Reading an antibody interface with a NifU family protein

The target is a SUF system NifU family Fe-S cluster assembly protein from the Terrabacteria group: MSMDYREYILDHYRDPRNYGELENPTIHAEDSNPLCGDQLSMDLLVEGDRVKEVRFKGRGCAISQASASMLTEMIEGKTVQEVVKLGKDDVLEALGISISPARTKCAFLGLRVLHRSLVMAGLERQPAGDDEDER

The starting binder is an antibody Fv: VH: QITLKESGPTLVKPTQTLTLTCSFSGFSDSIDSVSVGWIRQPPGKALEWLALIRRYGPDAHTTSLKTRLTISKDTSKNQVVLTMTNMDPVDTATYYCARALFNGITGSVNMDIWGQGTTVTVSS VL: ELVLTQPPSVSAAPGQKVTISCSGSSSDAGEFYISWYQQLPGTAPKLLIYDNNKRPSGIPDRFSGSKSGTSATLGITGLQTGDEADYYCGTFLQIEPQYVFGGGTELTVL

In silico complex, binder last:
């Protein structure tokens, strides 16, 4: 069944996947944008070289929350090596529609939190970040 | 370099279910990292898009055939599978699979690598 | 529903230039990115142009694309007999996801 892509985004916003917290996460990271009110935290459970479980919590616009929800599905069960390669193009592909420059910070908040968590854990050298595409 | 190949029966009877597979070669990554479209072409007629299975997001199917089409990935075999139910002689066509590339900036999808096609005849 | 309309056929002499048009049925087509595919006789289609005007690696620059409003154009210069083929425009509709092909244009090099 073809799904309206706005409805797909709203579904992830209203019924986010992997929502919540982990009791004993390997990694916890969070970030916020106080100017727009977006907030996001992410818990990862890393066992060996794999992200076994992920949870996120947050509040903010539909794009920031839906993209975070989609991102958790993209990383669950993947190797750390696969996860560190995820970038802005992957998030935009998951959203499935073009994003105006004004909304790119919303779209990439989850990705920024993810890479921050990996850097803090020593699993990634440099953040793949929205800082390079912040216009 | 990536090559795609369609396989399946060349002759089916009306009402039967057609199952076609798209196999990748020359590609070291999992099929989970690729998006694949199916397209058909009846003899002497135009290309008709059928379905798309994406790396990310929901599948898409041409509206007129949506209830007859299923598209899926078999990760263990590195294959994409198209199933089309209740075949009819008007479904006689060459069926292609193609890699679909998504442009994250424009939101466009382009079929950049195509299989050679497989001709399916639906006849009693 | 979007329809992409192409002329059924065009022809030109070797060495000449030809253009093939692709017109969208609604104002929505003005916001879409057009691809062009070449299908040589008896072969699978090949991507020639994507995102209105970009060429994949290996496509010579005598193939060009442009788009203005709801209309797109494939240009072919220095026509060769090997260019005799069917040419299809195509586009992806994002919101209610569908891929749409034009009806195709048969190019004859006389």
């Amino acid at each position: 069944m073809s799904m309206d892509y706005r409805e797909y985004i709203l579904d992830h916003y209203r019924d986010p996947r992997n929502y919540g917290e982990l009791e004993n996460p390997t990694i916890h990271a969070e970030d916020s944008n106080p100017l727009c009110g977006d907030q996001l935290s992410m818990d990862l459970l890393v066992e060996g070289d794999r992200v076994k479980e992920v949870r996120f919590k947050g509040r903010g616009c539909a794009i920031s929350q839906a993209s975070a929800s989609m991102l958790t599905e993209m990383i669950e069960g993947k190797t750390v090596q696969e996860v560190v390669k995820l970038g802005k193009d992957d998030v935009l592909e998951a959203l499935g529609i073009s994003i105006s420059p004004a909304r790119t910070k919303c779209a990439f908040l989850g990705l920024r939190v993810l890479h921050r968590s990996l850097v803090m854990a020593g699993l990634e050298r440099q953040p793949a970040g929205d800082d390079e595409d912040e216009r | 370099q990536i090559t795609l190949k369609e396989s399946g029966p060349t002759l089916v009877k009306p009402t039967q279910t057609l199952t076609l597979t798209c196999s990748f070669s020359g590609f070291s990554d999992s099929i989970d990292s690729v998006s694949v479209g199916w397209i058909r072409q009846p003899p002497g007629k135009a290309l008709e898009w059928l379905a798309l299975i994406r790396r990310y997001g929901p599948d898409a199917h041409t509206t007129s055939l949506k209830t007859r089409l299923t598209i899926s990935k078999d990760t263990s075999k590195n294959q994409v599978v198209l199933t089309m139910t209740n075949m009819d002689p008007v479904d006689t066509a060459t069926y292609y699979c193609a890699r679909a590339l998504f442009n994250g900036i424009t939101g466009s999808v382009n079929m950049d690598i195509w299989g050679q096609g497989t001709t399916v005849t639906v006849s009693s | 529903e979007l329809v992409l309309t192409q002329p059924p056929s065009v022809s030109a002499a070797p060495g000449q230039k030809v253009t093939i048009s692709c017109s969208g049925s609604s104002s929505d087509a003005g916001e879409f990115y057009i691809s062009w595919y070449q299908q040589l006789p008896g072969t699978a289609p090949k991507l020639l142009i994507y995102d209105n005007n970009k060429r994949p690696s290996g496509i010579p620059d005598r193939f060009s694309g442009s788009k203005s409003g709801t209309s797109a154009t494939l240009g072919i210069t220095g026509l060769q007999t090997g260019d005799e083929a069917d040419y299809y425009c195509g586009t992806f509709l994002q919101i209610e996801p569908q891929y749409v092909f034009g009806g195709g244009t048969e190019l004859t090099v006389l």

The site combines helical target residues (Y5, R6, Y8, M74, D90, L92, E93, A94) with loop residues (S2, M3, D4, L86, G96, I97, S98). Binder residues are marked VH or VL and numbered sequentially along each chain. All structures and outcomes here are computed, not measured. Each round mutates the current lead, the best design up to that point.

In the starting design, VL I95 rests against target I97 and shares a backbone hydrogen bond with target Y5. Does VL I95N do anything to binding at all?

Not really: it is predicted to be neutral, and the starting design stays. The asparagine only grazes target G96, I97 and S98. Meanwhile VH P58 gains contact with target M3, and VL Q94 with target G96, which may offset the loss.

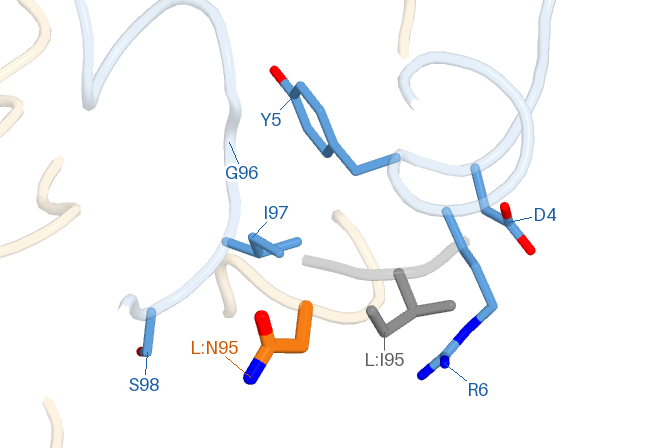
VL I95N beside target D4, Y5, R6 and I97, with the old side chain gray, the new one orange and target residues blue. Each close-up shows one of several predicted models, with close polar atoms joined by dashes; a bond that most other predictions lack is treated as absent in the text.

VH G107, in CDR-H3, has no lasting contact with the target. Would you expect VH G107V to help the binder engage?

Yes, it is predicted to help, and this becomes the current lead. The valine packs against target I97. Glycine has no side chain to offer, so the likely benefit is a small hydrophobic group covering a hydrophobic neighbor.

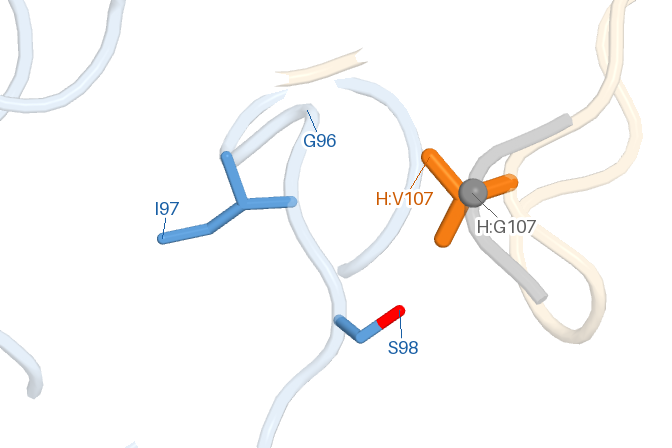
VH G107V with target G96, I97 and S98.

VL Q98 only brushes target S2. How does VL Q98L compare with the current lead?

It probably matches the lead and is not kept. The leucine makes no persistent contact, suggesting that this position contributes little directly.

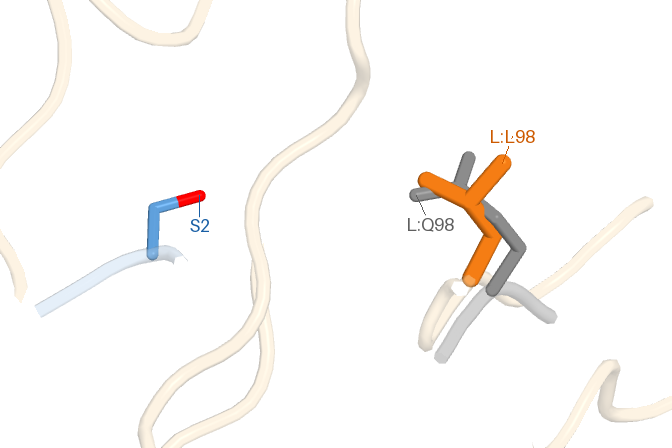
VL Q98L with target S2.

VL I95 now lies against target R6 and keeps its backbone bond to target Y5. VL P97 packs against that same tyrosine, and VL Q98 skims target S2. Does VL I95Y+P97Y+Q98L change binding?

Yes, it strengthens predicted binding, and all three mutations enter the current lead. VL Y95 keeps the old contacts and adds target I97, VL Y97 spans target M3 and Y5, and VL L98 has no regular partner. The larger rings plausibly cover more of the target, though this round cannot divide the credit.

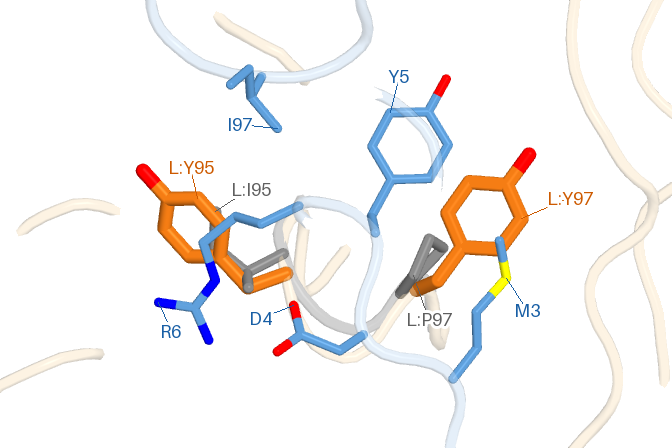
VL I95Y+P97Y with target M3, D4, Y5, R6 and I97.

VL E31 has no stable target contact, VL Y95 meets target Y5, R6 and I97, and VL Y97 covers target M3 and Y5. Should VL E31D+Y95F+Y97P help engagement?

No, it is expected to hinder engagement severely, so the lead stands. VL D31 remains out of contact and VL F95 preserves the tyrosine's contacts, but VL P97 holds target Y5 without reaching M3. That makes the loss of VL Y97 the main suspect among the three.

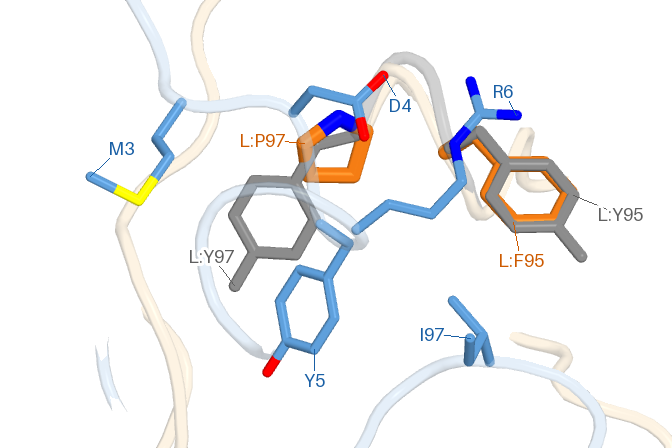
VL Y95F+Y97P with target M3, D4, Y5, R6 and I97.

VH P58 sits against target M3, Y5 and Y8, while VL E96 grazes target S2 and M3. How does VH P58I + VL E96L measure up to the current lead?

It probably underperforms by a wide margin and is dropped. Both new residues keep the same neighbors, so the contacts do not explain the result. One possibility is that proline's constrained backbone helps shape CDR-H2.

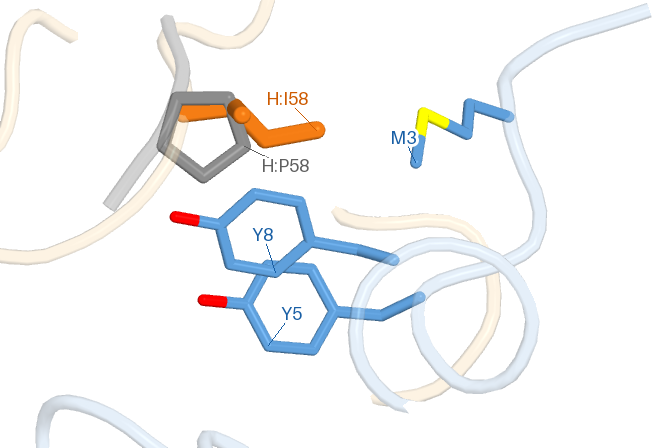
VH P58I with target M3, Y5 and Y8.

VH Y56 lies across target M74, D90, E93 and A94, hydrogen bonding to the aspartate. VL E96 still skims target S2 and M3. Does VH Y56R + VL E96M affect binding at all?

Not really: the modelled effect is neutral, and the lead is unchanged. The arginine covers the same residues and forms salt bridges with target D90 and E93, while the methionine brushes target M3 and D4. A long, positive side chain seems a workable substitute for tyrosine on this acidic patch.

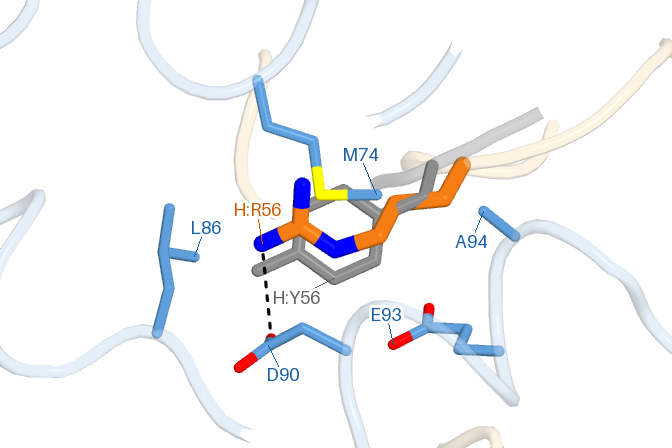
VH Y56R with target M74, L86, D90, E93 and A94.

VL Y95 bonds to the backbone of target Y5 and touches target R6 and I97. VL E96 is at the fringe, and VL Y97 covers target M3 and Y5. Would you expect VL Y95I+E96P+Y97P to help?

No, predicted engagement is much poorer, and the variant is set aside. VL I95 meets target D4 and R6 without the backbone bond, VL P96 has no lasting contact, and VL P97 meets target D4 and Y5. VL Q94 also loses a hydrogen bond to target S98. Consecutive prolines may force CDR-L3 into an unsuitable shape, on top of removing the aromatic ring at VL 97.

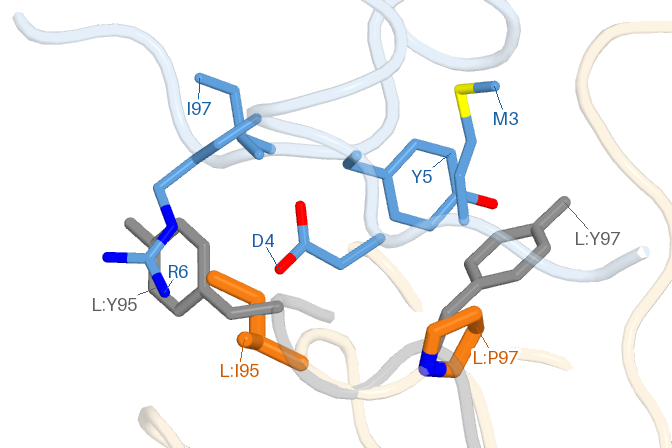
VL Y95I+Y97P with target M3, D4, Y5, R6 and I97.

VH R55 forms salt bridges with target D90 and E93, VH P58 contacts target M3, Y5 and Y8, and VH I105 just reaches target D89 and L92. How does VH R55H+P58W+I105F fare against the current lead?

It probably falls far short, and the lead stays. The variant cannot be placed reliably on the target, so its contacts are unknown. Shorter, mostly uncharged histidine could forfeit the salt bridges, and either of the other rings could crowd the interface.

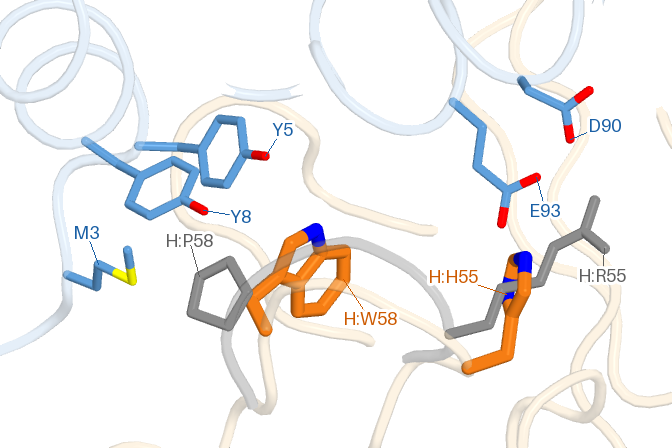
VH R55H+P58W, laid onto the earlier design's pose, with target M3, Y5, Y8, D90 and E93.

VL F92 has no regular target contact, whereas VL Y95 engages target Y5, R6 and I97. Does VL F92Y+Y95I do anything to binding?

Yes, computed binding strengthens, and both mutations join the current lead. VL I95 packs against target D4, R6 and I97 and keeps the backbone bond to target Y5. VL Y97 gains contact with target D4 and a hydrogen bond to the backbone of target M3. VL Y92 stays off the interface, so any effect it has is presumably indirect. Together the mutations may let the loop seat better.

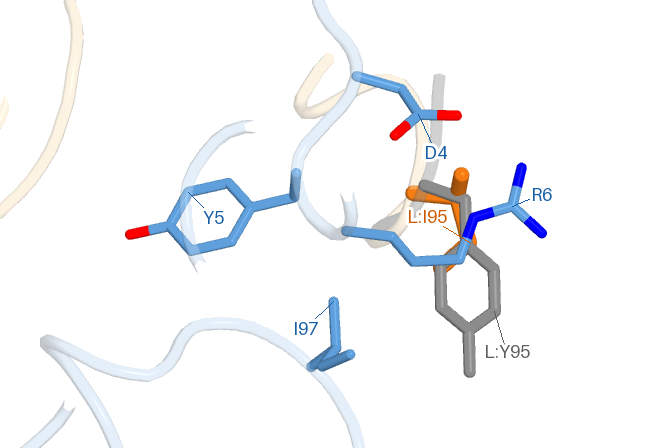
VL Y95I with target D4, Y5, R6 and I97.

With VL I95 now contacting target D4, Y5, R6 and I97, should VL I95D help the binder engage?

No, it is predicted to hinder engagement greatly, and isoleucine stays. The aspartate merely grazes target D4 and Y5, without the packing or the backbone bond. Similarly sized asparagine was tolerated in the starting design, so negative charge near target D4 is a likely problem, although the surrounding loop has also changed since then.

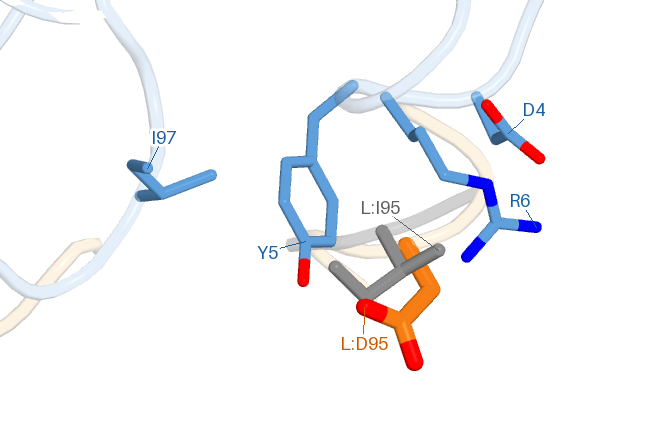
VL I95D with target D4, Y5, R6 and I97.

VH G57 lightly touches target Y5 and Y8, VH V107 rests on target I97 and S98, and VL I95 meets target D4, Y5, R6 and I97. How does VH G57K+V107L + VL I95R compare with the current lead?

It probably performs far worse and is not carried forward. No dependable bound arrangement emerges. All three side chains grow and two gain a charge, so crowding or buried charge is plausible, but no single mutation can be blamed.

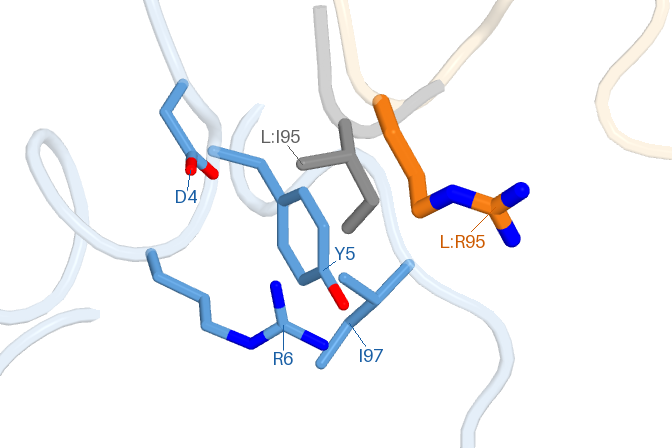
VL I95R with target D4, Y5, R6 and I97.

VH N110 and VL Y92 lack stable target contacts. VL Y97 bonds to the backbone of target M3 and lies against target D4 and Y5. Does VH N110A + VL Y92F+Y97G alter binding?

Yes, it sharply weakens predicted binding, so the lead holds. VH A110 and VL F92 remain out of contact, and VL G97 scarcely reaches target Y5. Losing the tyrosine's ring and hydroxyl is the simplest explanation, though the other mutations could act indirectly.

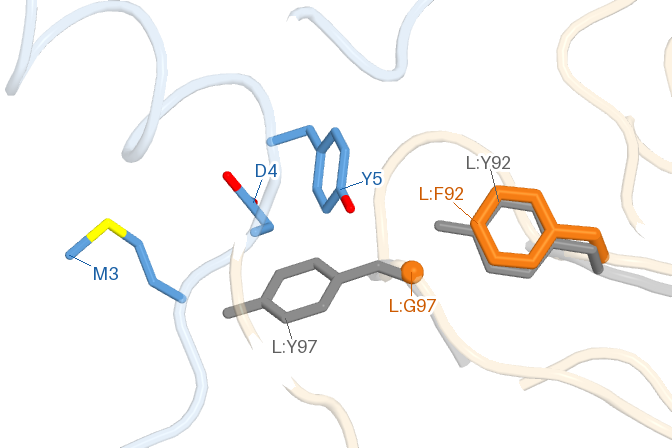
VL Y92F+Y97G with target M3, D4 and Y5.

VH F102 leans on target E93 and G96. Would you expect VH F102H to improve engagement?

No, modelled engagement seems unaffected, and phenylalanine is retained. Histidine keeps the contact with target E93 but not G96, suggesting that a smaller, more polar ring is enough here.

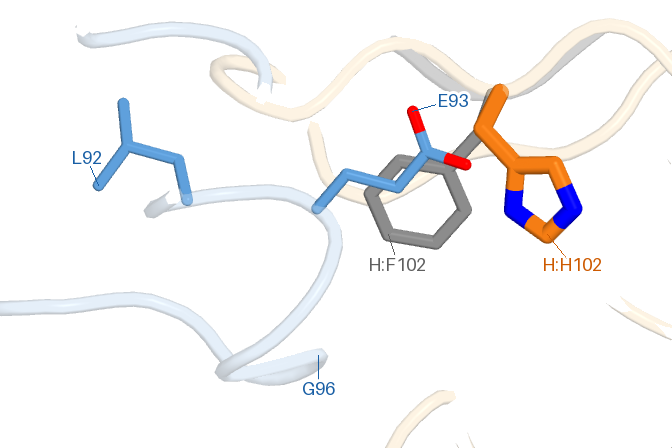
VH F102H with target L92, E93 and G96.

VH P58 packs against target Y5 and Y8. How does VH P58A perform relative to the current lead?

It probably underperforms badly, and proline stays. Alanine holds only target Y8, and nearby VH Y56 loses its hydrogen bond to target D90. Since the variants carrying isoleucine or tryptophan here also fare poorly, proline's particular shape and rigidity appear to matter more than bulk.

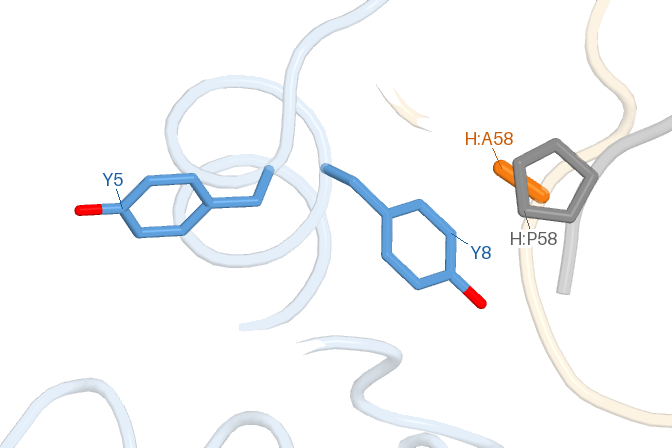
VH P58A with target Y5 and Y8.

The best design overall carries VH G107V and VL F92Y+P97Y+Q98L. It is predicted to be far better than the start, with a confidently modelled interface: VH: QITLKESGPTLVKPTQTLTLTCSFSGFSDSIDSVSVGWIRQPPGKALEWLALIRRYGPDAHTTSLKTRLTISKDTSKNQVVLTMTNMDPVDTATYYCARALFNGITVSVNMDIWGQGTTVTVSS VL: ELVLTQPPSVSAAPGQKVTISCSGSSSDAGEFYISWYQQLPGTAPKLLIYDNNKRPSGIPDRFSGSKSGTSATLGITGLQTGDEADYYCGTYLQIEYLYVFGGGTELTVL

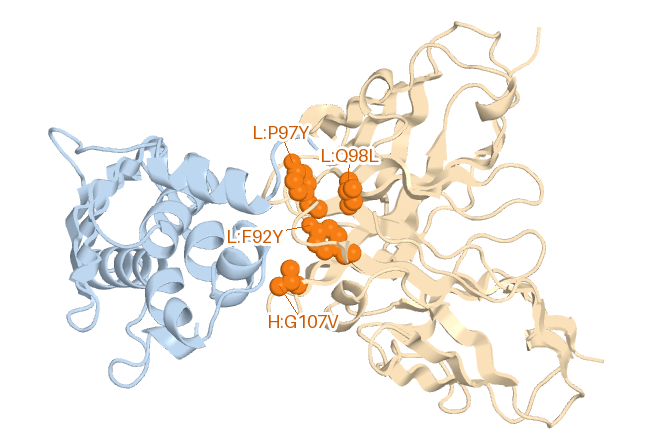
The whole final complex, with the target pale blue, the binder pale orange and side chains that differ from the start as orange spheres.

Along the target's N-terminal segment, the predictions favor proline at VH 58 against target Y5 and Y8, and tyrosine at VL 97 against target M3, D4 and Y5, although that tyrosine is never tested alone. At VL 95 they favor a sizeable uncharged residue, such as isoleucine, with its backbone bonded to target Y5. Around target I97 and S98, they favor a small hydrophobic valine at VH 107, alongside hydrogen bonds from VL Q94.

On the acidic helix, the preferred designs meet target D90 and E93 with VH R55 and VH Y56. Arginine appears acceptable at VH 56, as does either phenylalanine or histidine at VH 102. The predictions argue against replacing VH P58 or placing a negative charge at VL 95. With less certainty about individual causes, they also disfavor combinations that remove VL Y97 or VH R55, put consecutive prolines in CDR-L3, or add bulk and charge at VH 57 and VL 95.